Designing a nanobody against molybdenum cofactor guanylyltransferase

The target, molybdenum cofactor guanylyltransferase from Psychromonas: MKIAGIVLAGGLSSRMGQDKAKLQLAQQTLLARAVVLLEGLDLDKTFVSGFYPDFYCITDIYPQCGPIGGLHACVEALYEDYDALFILPVDMPLMGEPQCAGLLFEFKTHPQGVFYERAIFPMILPLTLSLKNHLTETLASAQKKDRSLYCLLNTLKIQPVNIIKQQDCRFHNSNTPDQWLSCLEIHQQLQNTKE

The starting nanobody, numbered sequentially along its chain: EVQLQASGGGLVQAGGSLRLSCAASGSSSRIIVMAWYRQSPGKERELVAKSIYDVTSYADSVKGRFTISNDAAKNTVDLQMNSLKPEDTAVYYCNAVSQRRIGPNFRTGDVWGQGTQVTVSS

The two are predicted to dock like this:
Amino acid sequence: MKIAGIVLAGGLSSRMGQDKAKLQLAQQTLLARAVVLLEGLDLDKTFVSGFYPDFYCITDIYPQCGPIGGLHACVEALYEDYDALFILPVDMPLMGEPQCAGLLFEFKTHPQGVFYERAIFPMILPLTLSLKNHLTETLASAQKKDRSLYCLLNTLKIQPVNIIKQQDCRFHNSNTPDQWLSCLEIHQQLQNTKE
Amino acid sequence: EVQLQASGGGLVQAGGSLRLSCAASGSSSRIIVMAWYRQSPGKERELVAKSIYDVTSYADSVKGRFTISNDAAKNTVDLQMNSLKPEDTAVYYCNAVSQRRIGPNFRTGDVWGQGTQVTVSS
Repeated sequence: MKIAGIVLAGGLSSRMGQDKAKLQLAQQTLLARAVVLLEGLDLDKTFVSGFYPDFYCITDIYPQCGPIGGLHACVEALYEDYDALFILPVDMPLMGEPQCAGLLFEFKTHPQGVFYERAIFPMILPLTLSLKNHLTETLASAQKKDRSLYCLLNTLKIQPVNIIKQQDCRFHNSNTPDQWLSCLEIHQQLQNTKE
Repeated sequence: EVQLQASGGGLVQAGGSLRLSCAASGSSSRIIVMAWYRQSPGKERELVAKSIYDVTSYADSVKGRFTISNDAAKNTVDLQMNSLKPEDTAVYYCNAVSQRRIGPNFRTGDVWGQGTQVTVSS
């Protein structure tokens, strides 16, 4: 099975007033950290959804459509060459290899696709005609309410995976200044306990 | 690189019909979206119809009167406009959005044709 890594960086709404993919944690951009994480997994090639010339990129076909727009462009690009996508957004800076490897393990049992419940991401989506058709019809529609990730996951019956309480901090987002500060504090605590 | 050539505009009486055609030429880029927009003087350009492969959608003001269709063999997209109204008077533009592979990367090409005038008289 040939699985591509996808970092969602360019199509997401930003409430930070700046490009959140370029925020730094431990002197690496969030984008670079996410790419390194995916490259450390048993995946094939890793791509960035967006325009970041230092990385392998897939730019949106429909700009300003949120994560669905980025997913659509990735499915269009990779449908013929890959079997599934492992998808991680840049705004989960505390995500670790154990959580990603755990999701890959669950995917072996649930080949229809898996995602972490409550957090939505990371997720693994098989590159099926149903996925391609859902994204095409969603983006052709005039109704923006159809563009939710929950609608996609529910329609395609993607299997939820529970988050273990001890891992909960790994799924924190960094979409607001307060969330970002919280991520920095948690990161420092994690570094202090893992040495 | 993709180039678009629009044709088929002109003057028509209210209630009449016109067929616009947009031909794509040049690069072998894979075209994902074909669309028609229009712009009246003093107004913003608005979407009239779009096609993502065989999935079509229309602005409410033209639904039931206009039909977008693709001809993959001729690499064209047409807009059949029936029951034309004076309010449909505008410059019509075709647009194509493509995805092309550049080494390991995939880039979006967003190209516009030259406008073609449609005038609907009372």

All structures and binding effects here were computed rather than measured, and may be mistaken.

Round 1. The starting nanobody, the first template, received Arg30→Lys in CDR1 and Asn105→Tyr in CDR3. Arg30 had formed a salt bridge and a hydrogen bond with target Glu76, while Asn105 had hydrogen-bonded to the backbone of target Cys57. Predicted binding after these substitutions was far weaker. No reliable pose emerged, and either lysine's more limited hydrogen bonding or tyrosine's bulk could have been responsible.

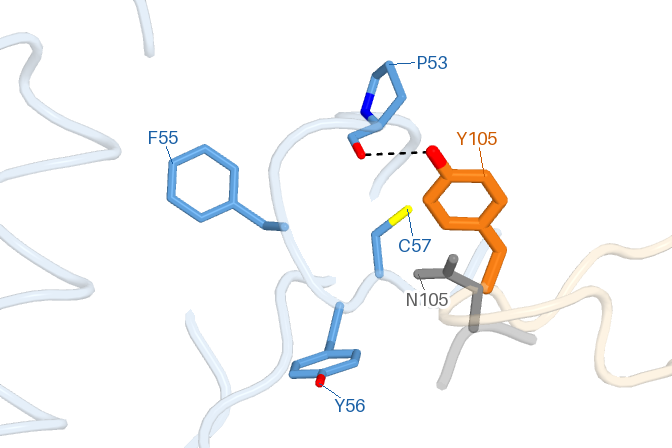
Asn105→Tyr near target Phe55, Tyr56 and Cys57, with the old side chain gray, the new one orange and the target's residues blue. Throughout, dashed lines are the polar contacts of just the one model drawn; some don't hold up in repeat predictions, and the text doesn't count them.

Round 2. Val33→Met changed a CDR1 residue that had rested against target Tyr62. With methionine in place, predicted binding fell. The model could not place the variant confidently; perhaps a long, flexible side chain fitted poorly where compact valine had sat.

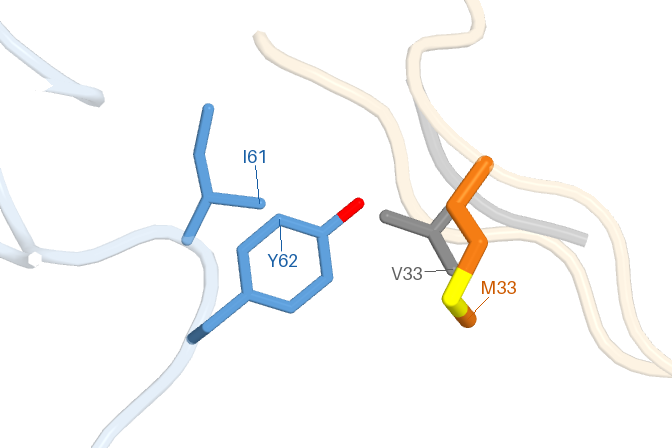
Val33→Met beside target Ile61 and Tyr62.

Round 3. Ser57→Gly in CDR2 accompanied Phe106→Ser in CDR3. Ser57 had hydrogen-bonded to the backbone of target Ala140. Phe106 had nestled among target Phe47, Ile58, Ala77 and Leu78, pairing its backbone with those of Cys57 and Thr59. Modelled binding was far weaker than for the template. The pose was uncertain, but small, polar serine would probably have left that hydrophobic pocket unfilled.

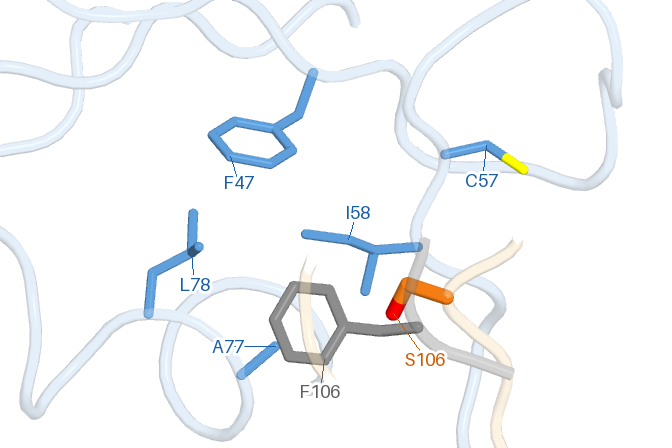
Phe106→Ser among target Phe47, Ile58, Ala77 and Leu78.

Round 4. Ser57→Val and Phe106→Ile replaced the same hydrogen-bonding serine and pocket-filling ring. The binder bearing them was predicted to stick far worse than the template, and had no dependable pose. Isoleucine kept the hydrophobic character, so the pocket may have needed a flat ring, although valine at 57 could also have contributed.

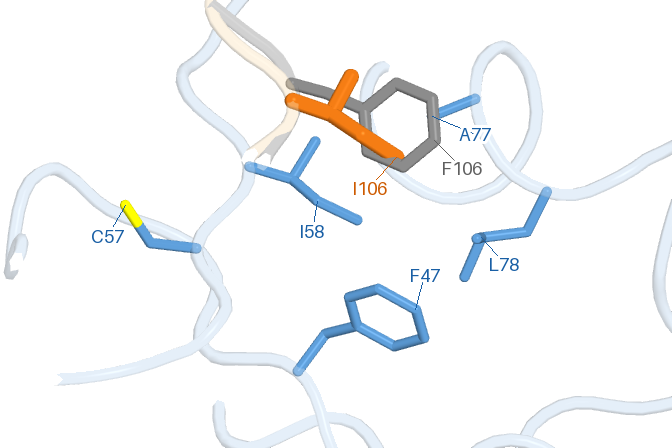
Phe106→Ile among target Phe47, Ile58, Ala77 and Leu78.

Round 5. Ser57→Pro and Asn105→Pro altered the binder residues that had bonded to the backbones of target Ala140 and Cys57, respectively. The variant's predicted engagement faded sharply, leaving no trustworthy pose. Proline restricts the backbone and cannot donate a hydrogen bond, so it might have distorted either loop.

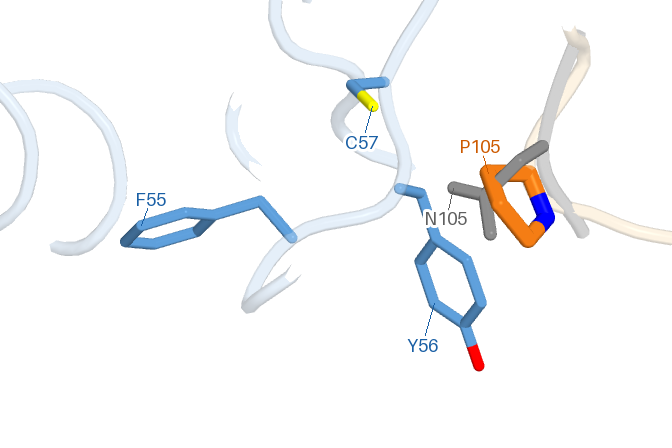
Asn105→Pro near target Phe55, Tyr56 and Cys57.

Round 6. Val55→Ala in CDR2 came with Asn105→Ser. Val55 had lain against target Thr136, Glu137 and Ala140, and Asn105 had bonded to target Cys57. With these substitutions, the template was outperformed in the prediction. Ala55 only grazed that helix, while Ser105 kept the hydrogen bond and also fitted against Cys57. Smaller side chains may have allowed closer seating, though neither was tested alone. This variant became the template.

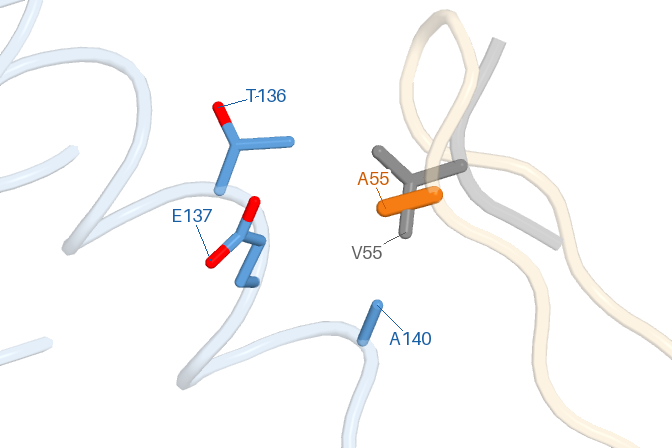
Val55→Ala facing target Thr136, Glu137 and Ala140.

Round 7. Thr108→Glu replaced a CDR3 residue that had hydrogen-bonded to target Thr59 and the backbone of Asp60. Predicted binding after the substitution was far weaker. No confident pose was found. Glutamate probably disrupted this short-range network, and would have brought negative charge near the target's Asp60.

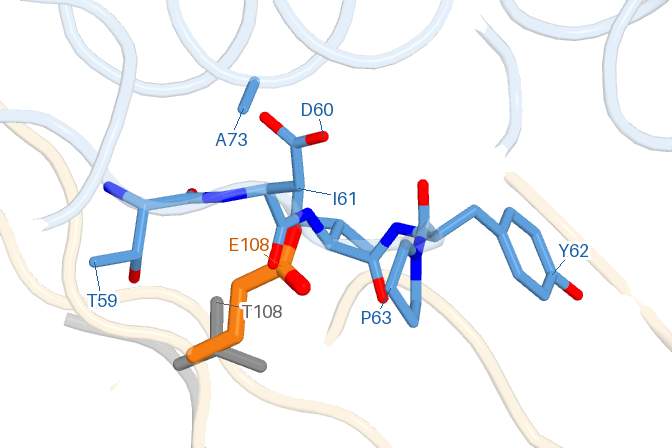
Thr108→Glu, overlaid on the template's pose, near target Thr59, Asp60 and Ile61.

Round 8. Ile52→Val and Ser57→Gly both fell in CDR2. Ile52 had contacted target Tyr62, Thr136, Leu139 and Ala140, and Ser57 had bonded to the Ala140 backbone. With both in place, computed binding rose. Val52 still met Thr136 and Ala140, while Gly57 lost the hydrogen bond. Binder Tyr53 and Ala55 now pressed against target Thr136, and binder Gln99 reached target Ile61, suggesting that the trimmed loop settled more snugly. Both substitutions entered the template. Glycine's tolerance here also pointed to Phe106→Ser as round 3's likelier problem.

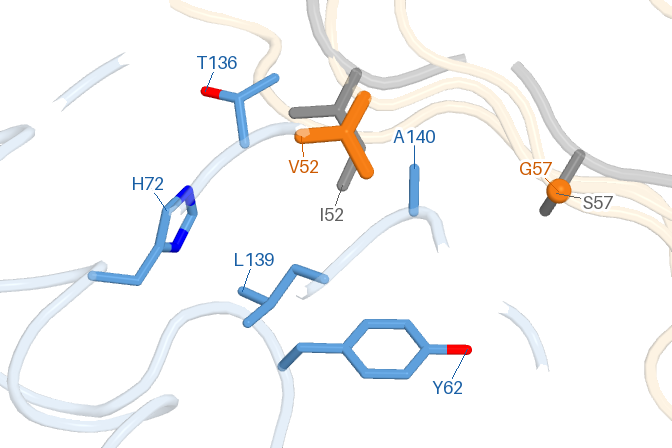
Ile52→Val and Ser57→Gly near target Tyr62, Thr136, Leu139 and Ala140.

Round 9. Lys50→His changed a CDR2 residue that had touched target Tyr62 and Ala140, bonded to the Leu139 backbone and sat near the like-charged Arg147. With histidine in place, predicted binding was weaker than for the template. His50 avoided the charge repulsion and hydrogen-bonded to Tyr62 and the Ala140 backbone. However, the Leu139 bond vanished, as did the new contacts of binder Tyr53 and Gln99. Lysine's reach may have mattered more than its unfavorable charge.

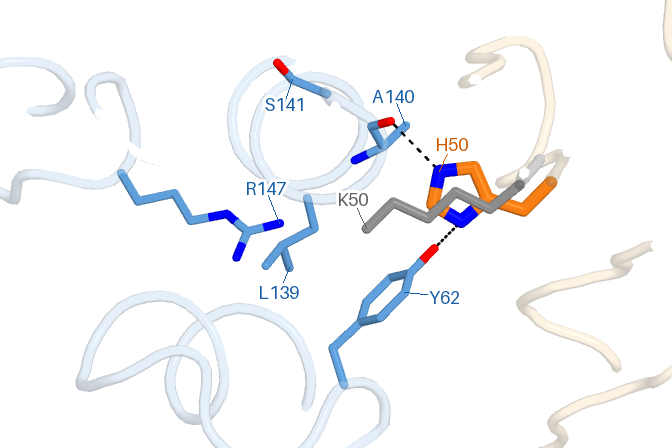
Lys50→His near target Tyr62, Leu139, Ala140 and Arg147.

Round 10. Val52→His was combined with Phe106→Leu. Val52 had contacted target Thr136 and Ala140, and the Phe106 ring had leaned on target Ile58 and Ala77. This binder was expected to stick far worse than the template, and could not be placed reliably. Histidine may have crowded the helix, or leucine may have underfilled the pocket.

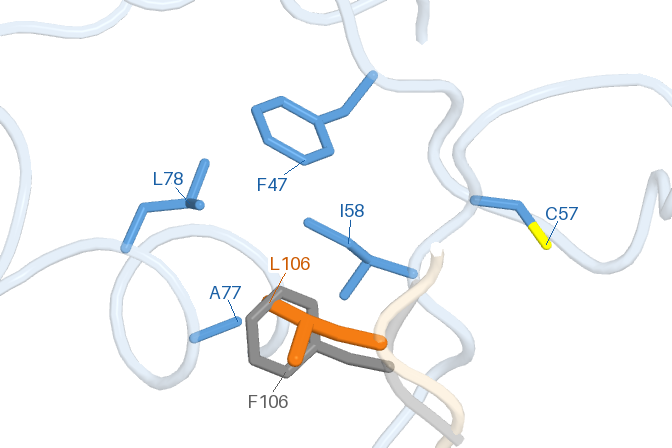
Phe106→Leu among target Phe47, Ile58, Ala77 and Leu78.

Round 11. Val97→Phe changed a CDR3 residue that had touched only target Ile61. The variant's engagement likely intensified, according to the prediction. Phe97 spread across target Ile61, Tyr62 and Pro63, and binder Thr108 gained packing against target Asp60 and Ile61. The ring probably buried more of this nonpolar loop, outweighing binder Arg30's lost hydrogen bond to the target Glu76 backbone. The substitution was carried forward.

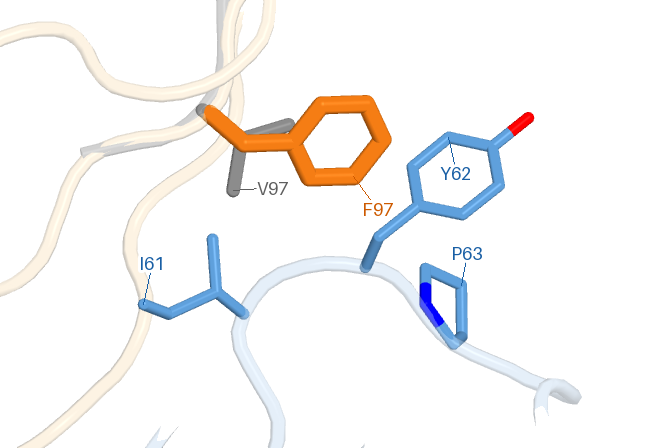
Val97→Phe beside target Ile61, Tyr62 and Pro63.

Round 12. Val52→Ile was paired with Thr108→Asn. In this template, Val52 had contacted target Thr136, Leu139 and Ala140, while Thr108 had bonded to target Thr59 and the backbones of Asp60 and Ile61. The template remained the better predicted binder. Ile52 reached no additional residues, and Asn108 exchanged the Ile61 bond for another to Thr59. Either extra bulk at 52 or altered geometry at 108 could have explained the decline.

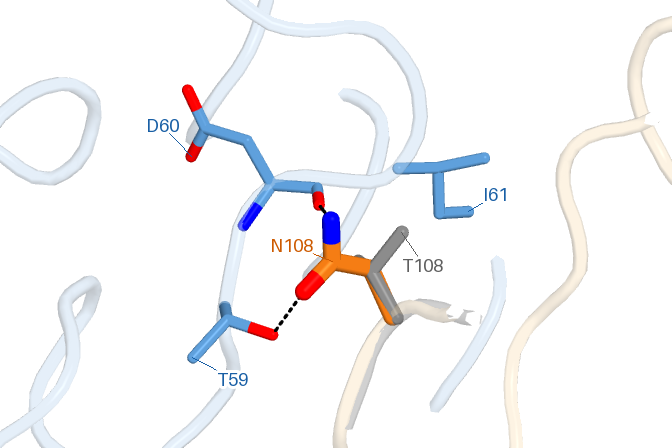
Thr108→Asn beside target Thr59, Asp60 and Ile61.

Round 13. Ile32→Asp in CDR1 accompanied Phe106→Leu. Ile32 had rested on target Ile61 and Glu76, and Phe106 on target Ile58 and Ala77. Modelled binding after these substitutions was far weaker, with no credible pose. Aspartate would have replaced hydrophobic contact with a negative charge beside Glu76, and the loss of the ring at 106 was again suspect.

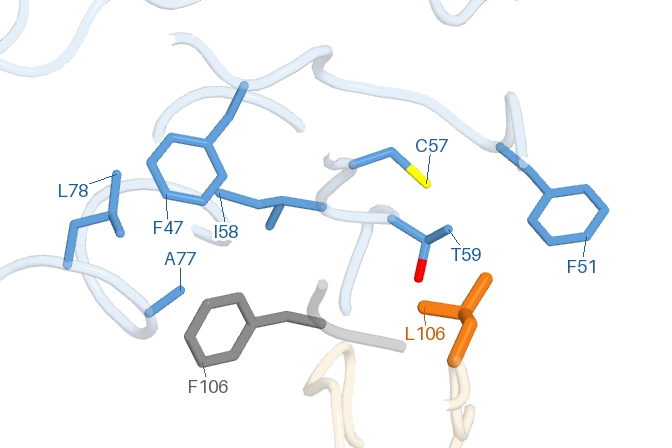
Phe106→Leu, overlaid on the template's pose, near target Phe47, Ile58, Ala77 and Leu78.

Round 14. Val33→Ile came with Tyr53→His in CDR2. Val33 had touched target Tyr62, while Tyr53 had hydrogen-bonded to target Glu76 and lain against it and Thr136. With both in place, predicted binding stayed about level. Ile33 additionally reached target Ile61, and His53 preserved tyrosine's contacts, plausibly because it also offered a ring and a donor. The added contact brought no net gain, so the template stayed.

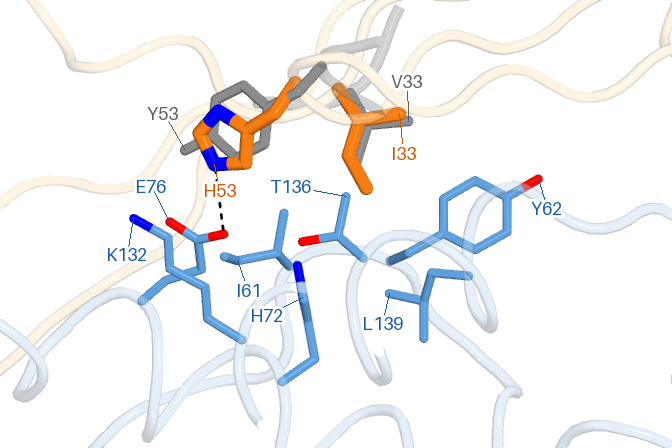
Val33→Ile and Tyr53→His near target Ile61, Tyr62, Glu76 and Thr136.

Round 15. Val33→Ile was joined by Thr56→Ser in CDR2. Val33 had met target Tyr62, and Thr56 had only brushed target Ala140. Predicted binding was weaker than for the template. Ile33 again reached target Ile61, and Ser56 remained peripheral, so the contacts did not explain the drop.

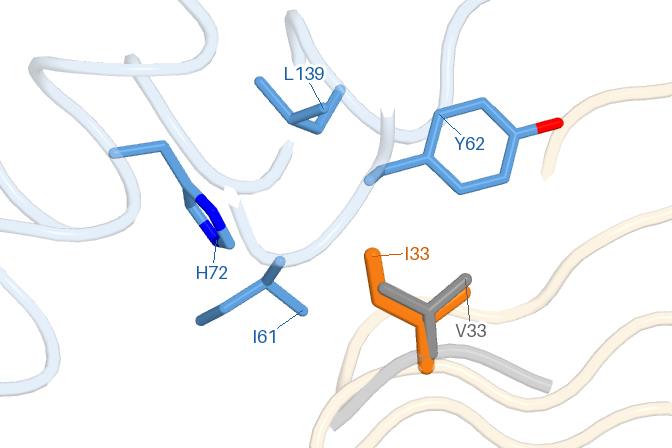
Val33→Ile near target Ile61 and Tyr62.

The best design was that of round 11, carrying Ile52→Val, Val55→Ala, Ser57→Gly, Val97→Phe and Asn105→Ser. It had a confidently modelled interface and was predicted to bind far better than the start.

Its sequence: EVQLQASGGGLVQAGGSLRLSCAASGSSSRIIVMAWYRQSPGKERELVAKSVYDATGYADSVKGRFTISNDAAKNTVDLQMNSLKPEDTAVYYCNAFSQRRIGPSFRTGDVWGQGTQVTVSS

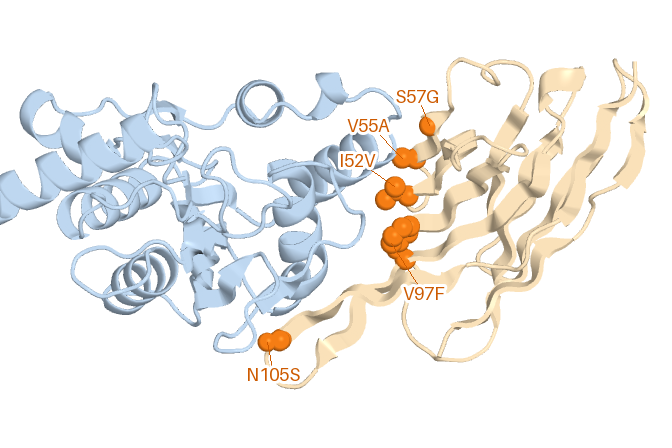
The final complex, with the target pale blue, the binder pale orange and the side chains that differ from the start as orange spheres.

The predictions favored a CDR3 with two aromatic anchors: Phe97 over the target's Ile61–Pro63 loop and Phe106 against target Ile58 and Ala77. Every variant lacking Phe106 fared far worse, although each carried a second substitution. Along the target's Cys57–Ile61 backbone, they favored short hydrogen-bonding residues, Ser105 and Thr108. Opposite target Thr136–Ala140, they favored a compact CDR2 with Val52, Ala55 and Gly57, plus the long Lys50. Target Glu76 was partnered by the binder's positive Arg30 and a hydrogen-bonding ring at 53, while hydrophobic Ile32 and small Val33 covered target Ile61 and Tyr62.

The predictions argued against glutamate at binder position 108, methionine at 33 and histidine at 50. Less certainly, since these came in pairs, they disfavored aspartate at 32, tyrosine at 105 and proline at 57 or 105.